# Mutational analysis of a minibinder against Sm D2

The target was small nuclear ribonucleoprotein Sm D2 from Alveolata, a subunit of the spliceosomal Sm ring. Its binding site comprised a helix, a neighboring strand near the C terminus and one face of a β-sheet.

Target sequence: MTEDSNIESQTTKKDNPSEGPLSLLTECVKTNTQILVNCRNNRKILGRVKAFDRHCNLLLTDAREIWTESMKSGKKGSAKYINKDRFISKLFVRGDSVILILKSPN

Starting binder sequence (70 residues): MIIRIMKLEFDAGTPGLVWAEVEAEVGGVVTPYKALMAYEASQTLEEWMADLTRNVRDSVRFLEERRAQQ

Here is the predicted structure of the unmutated complex.
């Protein structure tokens, strides 16, 4: 009986092609692809995927967080909403805040 | 805008996530997108597909508006 336990780990290196739901994110990390993340609280984030896990926790780089705010005006029908954004060089997004991840065809 | 769901993939290794290929048709121009969205066991498939369609439509509209402002 060979007792070299190191050999067992070598026999588990069989890989599948990147299949399944997380393959999109794997490819985005490899190609440094920008994605759109649709978040709860009506926030959208454009950013490049640096890392992720199976819970859709995301580490994004060169991210832009985009949202709208209501303007309080004294008149109905006047300016109602303003688009806002901010740049964040590195942004962690909790997976439980993610509604949708969309890859732009660009 | 018309959203068509072209493909869905579910993986038992990542339960609760669905990968989708969708097409968005805007003014006769069809653009393919890839999407990832959570599926909750409390949802029917019909409910989830409606949510997917709504979220994709909202996101594509957002992207189209940003592109048009350049």
């Amino acid at each position: 009986m060979t007792e070299d336990s190191n050999i067992e780990s070598q026999t588990t290196k069989k890989d599948n092609p990147s299949e399944g739901p997380l393959s999109l994110l794997t490819e985005c990390v490899k190609t440094n692809t920008q994605i759109l993340v649709n978040c709860r609280n009506n926030r959208k984030i454009l950013g490049r995927v640096k890392a992720f896990d199976r819970h859709c926790n995301l580490l994004l780089t060169d991210a832009r967080e985009i949202w709208t705010e209501s303007m309080k005006s004294g008149k109905k029908g006047s300016a109602k909403y303003i688009n806002k954004d901010r740049f964040i060089s590195k942004l962690f997004v909790r997976g439980d805040s993610v509604i949708l991840i969309l890859k732009s065809p660009n | 805008m018309i959203i068509r769901i072209m493909k869905l993939e579910f993986d038992a290794g990542t339960p609760g996530l669905v990968w989708a290929e969708v097409e968005a048709e805007v003014g006769g121009v069809v653009t393919p997108y890839k999407a990832l969205m959570a599926y909750e066991a409390s949802q029917t498939l019909e409910e989830w597909m409606a949510d997917l369609t709504r979220n994709v439509r909202d996101s594509v509209r957002f992207l189209e508006e940003r592109r048009a402002q350049q």

The binder's third strand paired with the target backbone at Ile101 and Lys103, while its helix covered the target sheet around Leu36, Lys44 and Leu46. All structures and binding effects described here were inferred by computation, not observed experimentally. Each mutant was compared with the reference, the best design up to that point.

## T31V/S59G/R66I

The T31V/S59G/R66I mutant was predicted to bind about as well as the starting design, which remained the reference. Binder Val31 covered target Pro105 as threonine had. In the binder helix, Gly59 made only marginal contact, like the serine before it, and Ile66 largely gave up the arginine's packing against target Leu46, which therefore seemed dispensable.

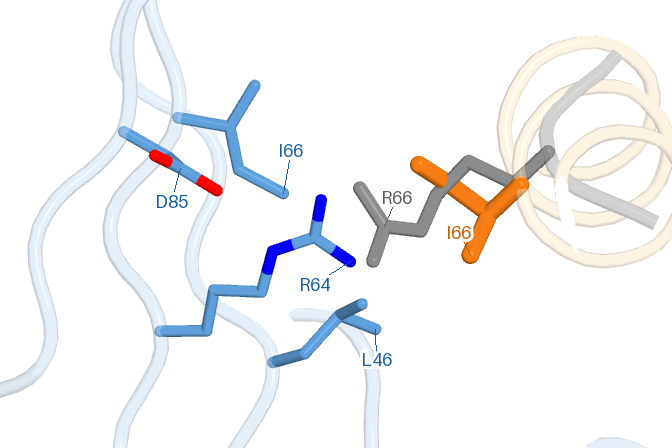
R66I near target Leu46, Arg64, Ile66 and Asp85, with the old side chain gray, the new one orange and target residues blue. Here and below, any dashes link polar atoms that lie close in one sampled model; the description keeps to bonds found in a majority of the models.

## Y33M/K34V/A38M

The binder with Y33M/K34V/A38M was expected to bind less avidly than the reference. On its third strand, Met33 retained target Leu102 but lost the tyrosine's contacts with Ser104 and Pro105. Binder Val34 preserved the backbone pairing, and Met38 only grazed the target. Loss of the broad aromatic surface was a plausible cause, although the binder helix also shed contacts.

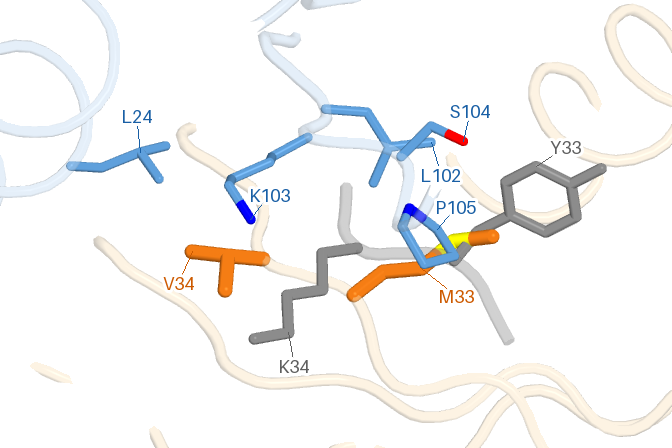
K34V and Y33M with target Leu24 and Leu102 through Pro105.

## L17M/P32E/L36Y

With L17M/P32E/L36Y, predicted binding got worse. On the binder's second strand, Met17 largely lost the leucine's packing on target Pro21 and Cys56. Binder Tyr36 reached Cys56 and kept its backbone bond to target Ile101, while Glu32 stayed peripheral. The larger, more polar tyrosine may have suited this nonpolar patch less well than leucine.

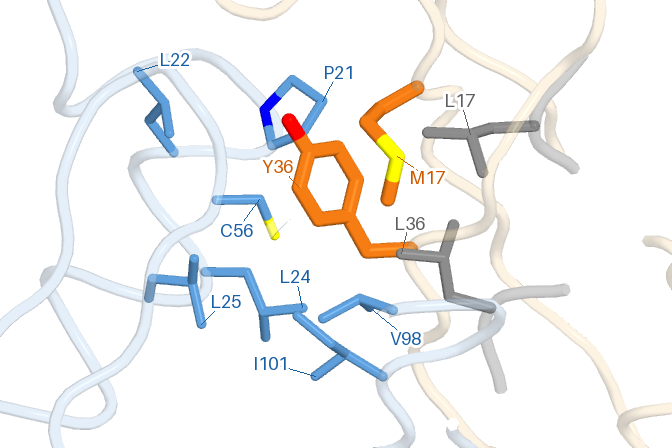
L36Y and L17M among target residues including Pro21, Cys56 and Ile101.

## W19Y/G27D/S59G

For W19Y/G27D/S59G, the modelled interface bound better, and this mutant became the reference. On the second strand, binder Trp19 had rested on target Pro21, whereas Tyr19 engaged both Pro21 and Leu24. Binder Asp27 made no steady contact, and S59G had already appeared in a neutral mutant. A better fit of the smaller ring against the target helix was thus the likeliest explanation, though it was not isolated.

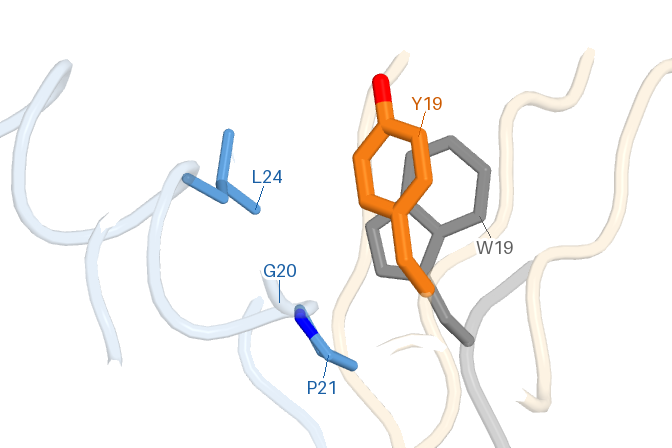
W19Y beside target Gly20, Pro21 and Leu24.

## A12P/T14V/K34E

The A12P/T14V/K34E binder was expected to bind about as avidly as the reference and was not retained. Binder Lys34 had formed a salt bridge with target Glu27; Glu34 formed one with target Lys103 instead, perhaps compensating for the charge reversal. In the binder loop, Val14 lost the threonine's contact with target Leu22, and Pro12 stayed off the interface.

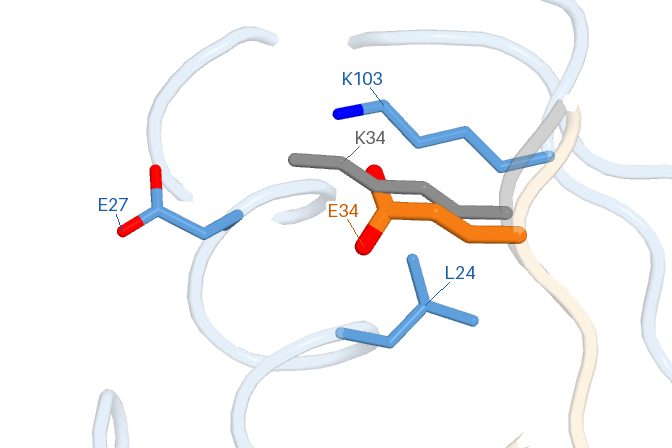
K34E with target Leu24, Glu27 and Lys103.

## Y33F/A35I/D58A

With Y33F/A35I/D58A, computed binding became far worse. Removing Asp58 from the binder helix abolished its salt bridge with target Lys44, and binder Phe33, lacking a hydroxyl, lost target Ser104. Binder Ile35 pressed against target Leu100 and Leu102, which alanine had only brushed, possibly crowding the paired strands. These effects could not be separated.

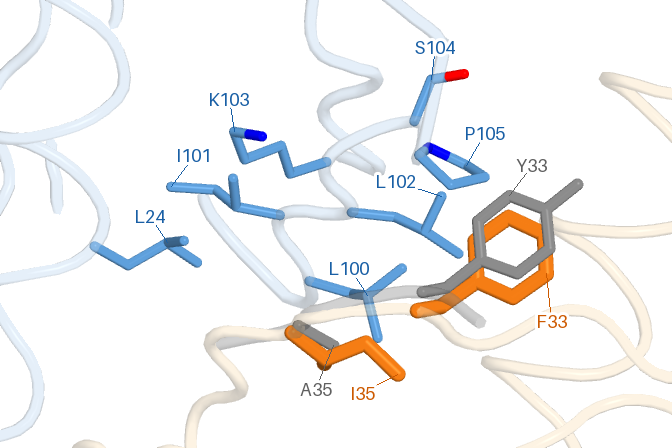
Y33F and A35I with target Leu24 and Leu100 through Pro105.

## Y19Q/A35L/A41F

For Y19Q/A35L/A41F, the interface was predicted to be weaker. Binder Gln19 exchanged aromatic packing on target Leu24 for hydrogen bonds to Ser23 and the Leu24 backbone. Binder Leu35 added bulk against target Leu100 and Leu102, while Phe41 made no lasting contact. Either the lost ring or crowding at position 35 could have been responsible.

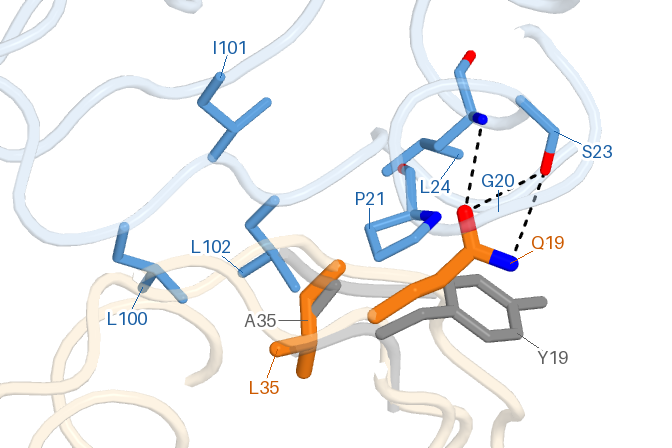
Y19Q and A35L near target residues including Pro21, Ser23, Leu24, Leu100 and Leu102.

## A12P/G13D/R66M

The binder carrying A12P/G13D/R66M was expected to roughly match the reference, which was kept. Replacing binder Arg66 removed a positive charge near target Arg64 but loosened packing on target Leu46, changes that may have cancelled. Binder loop positions 12 and 13 had no steady contact before or after.

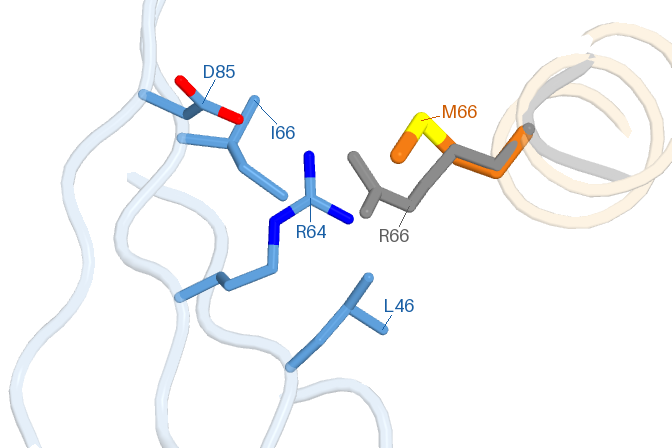
R66M with target Leu46, Arg64, Ile66 and Asp85.

## T14W/E40Y/D58E

In the case of T14W/E40Y/D58E, predicted binding declined. Binder Trp14 extended beyond target Leu22 to Gly20, Pro21 and Arg54, and binder Glu58 preserved the bridge to target Lys44. Binder Tyr40 replaced a salt bridge to target Arg40 with packing and a hydrogen bond. The lost charge pair, or the cost of accommodating larger side chains, may have outweighed the added contacts.

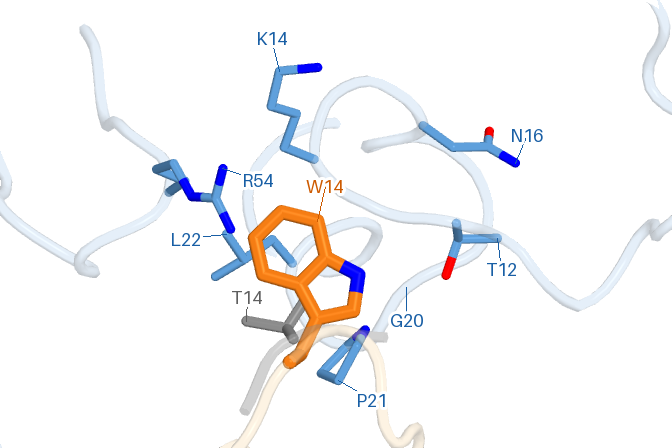
T14W among target residues including Gly20, Pro21, Leu22 and Arg54.

## A35K/L36V/G59P

For A35K/L36V/G59P, modelled binding was far worse, and the binder could not be placed reliably. In the reference, binder Leu36 had nestled among target Pro21, Leu24, Leu25 and Ile101. Shortening it, introducing a charge beside it and putting proline in the helix were all plausible liabilities.

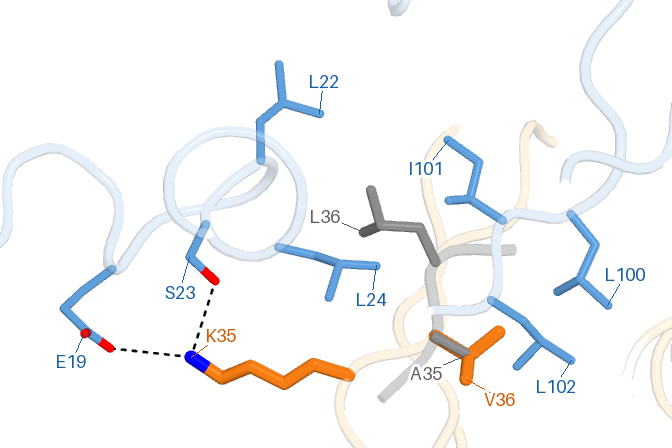
L36V and A35K with target residues including Leu24, Leu100, Ile101 and Leu102.

## A12V/A35Y/A41G

The A12V/A35Y/A41G binder was expected to bind far less avidly, and no dependable binding mode emerged. Of the three binder alanines, only Ala35 had lain against the target, near Leu24 and Leu100 through Leu102. This suggested insufficient room for tyrosine, although the loop mutations could have affected folding.

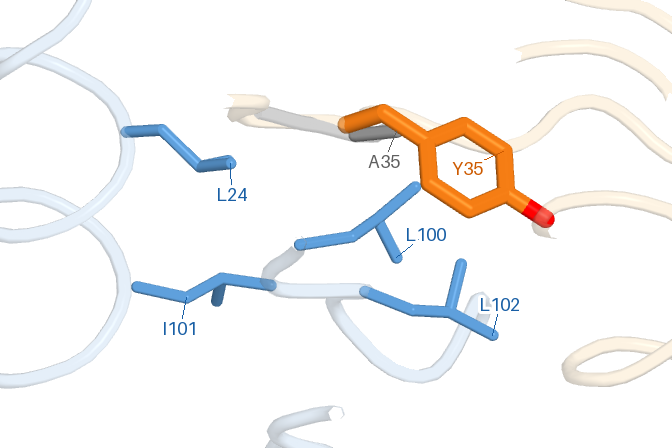
A35Y with target Leu24, Leu100, Ile101 and Leu102.

## L17I/A35L/L36W

With L17I/A35L/L36W, computed binding fell sharply. Binder Trp36 gained target Cys56 but lost Leu24 and Leu25, while binder residue 17 shifted from Cys56 to target Pro21. Binder Leu35 again bore on target Leu100 and Leu102. The backbone bond to target Ile101 survived, pointing to poor side-chain fit as the likelier problem.

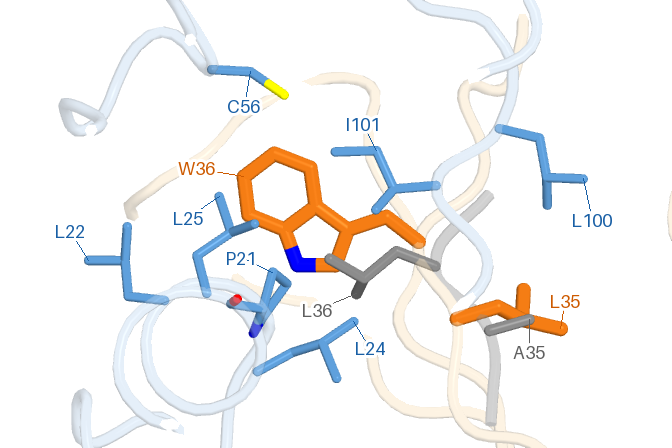
L36W and A35L among target residues including Pro21, Leu24, Leu25, Cys56 and Ile101.

## D11N/G13D/T14A

For D11N/G13D/T14A, predicted binding was essentially unchanged, and the reference stood. Binder Asn11 and Ala14 both gained contact with target Pro21, Ala14 kept target Leu22, and binder Asp13 skimmed target Arg54. These extra loop contacts brought no evident benefit.

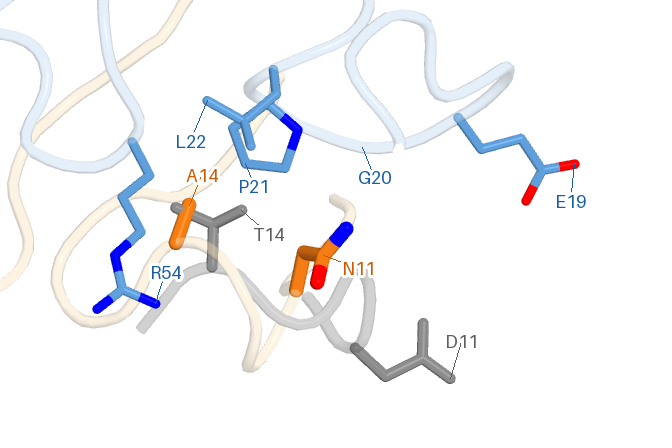
T14A and D11N with target Glu19 through Leu22 and Arg54.

## L17M/L36D/F62D

The binder with L17M/L36D/F62D was expected to bind much less avidly, and its position on the target was uncertain. Binder Phe62 had covered target Leu36, Lys44, Leu46 and Ile66, while the binder's own Leu36 had bridged the target helix and strand. Aspartates at these largely hydrophobic sites would probably forfeit packing and be costly to bury. The contribution of L17M was unresolved.

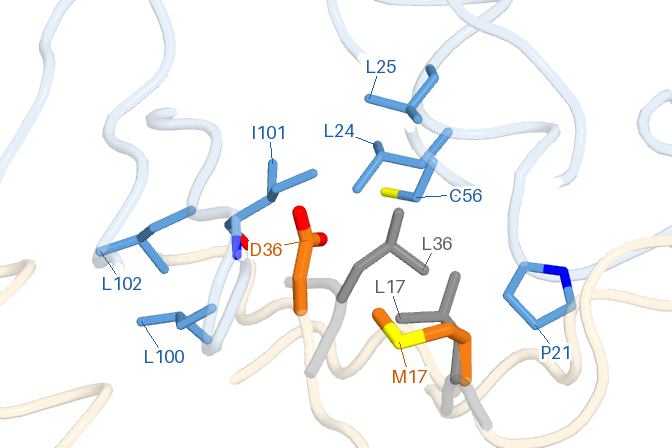
L36D and L17M superimposed on the reference pose, near target residues including Pro21, Leu25, Cys56 and Ile101.

## E9L/F10M/D27G

With E9L/F10M/D27G, predicted binding improved, making this mutant the reference. On the binder's first strand, Glu9 had only grazed target Pro21, whereas Leu9 packed against target Gly20. Binder Met10 made slight contact with Pro21, and position 27 reverted to glycine away from the interface. A nonpolar residue may have suited the start of the target helix better than a carboxylate, but E9L was not tested alone.

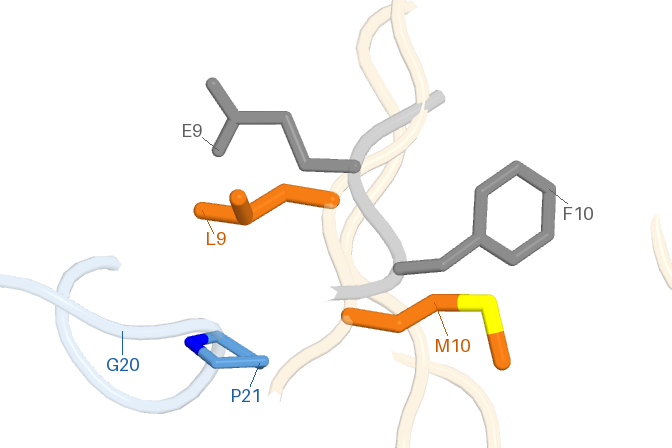
E9L and F10M beside target Gly20 and Pro21.

## M10F/M37L/G59A

The M10F/M37L/G59A mutant was computed to bind much like the reference and was not carried forward. Binder Leu37 kept target Leu100 and added Ile99, while binder Ala59 settled against target Leu102. Restoring Phe10 left the faint contact with target Pro21 intact, hinting that methionine was not essential there.

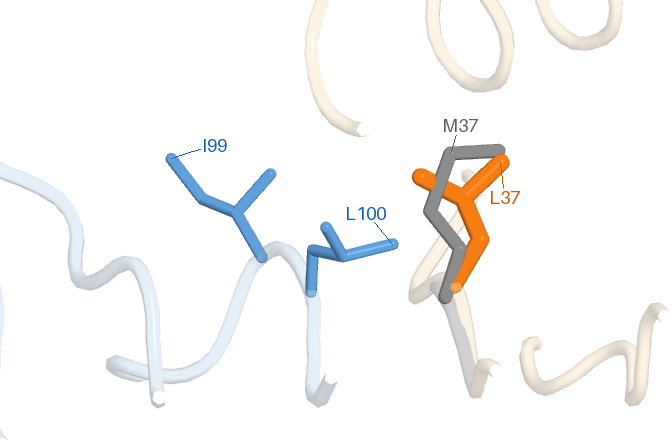
M37L beside target Ile99 and Leu100.

## Retained mutations: E9L/F10M/W19Y/S59G

The best design combined E9L/F10M/W19Y/S59G, with G27D having been reverted. It was predicted to bind far better than the starting design, and its interface was modelled with confidence.

Final binder sequence: MIIRIMKLLMDAGTPGLVYAEVEAEVGGVVTPYKALMAYEASQTLEEWMADLTRNVRDGVRFLEERRAQQ

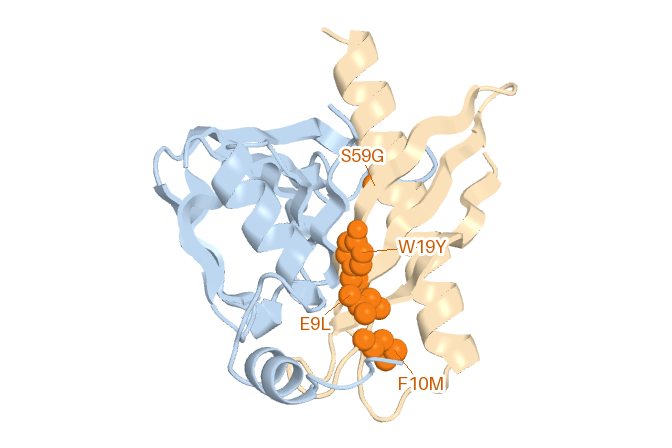
The final complex, with the target pale blue, the binder pale orange and side chains differing from the start as orange spheres.

## What Sm D2 asked of a binder

The predictions favored a strand paired through binder positions 34, 36 and 38 with the backbone of target Lys103, Ile101 and Ile99. Around it, they favored binder Leu36 between the target helix and strand, Tyr33 along target Leu102, Ser104 and Pro105, and Tyr19 and nonpolar Leu9 near the start of the target helix. On the binder helix, aromatic Phe62 covered the target sheet and acidic Asp58 paired with target Lys44.

Small residues were preferred at binder positions 35 (alanine) and 59 (glycine, alanine or serine), whereas position 66, the charge at 34 and modest changes in loop 11–14 appeared permissive. Every mutant that enlarged binder Ala35 or replaced binder Leu36 was predicted to bind worse, even when it gained contacts. Although mutations were always tested in groups, the predictions argued against those changes, and more tentatively against charges on the hydrophobic patches, loss of the aromatic rings at 19 and 33, and proline in the helix.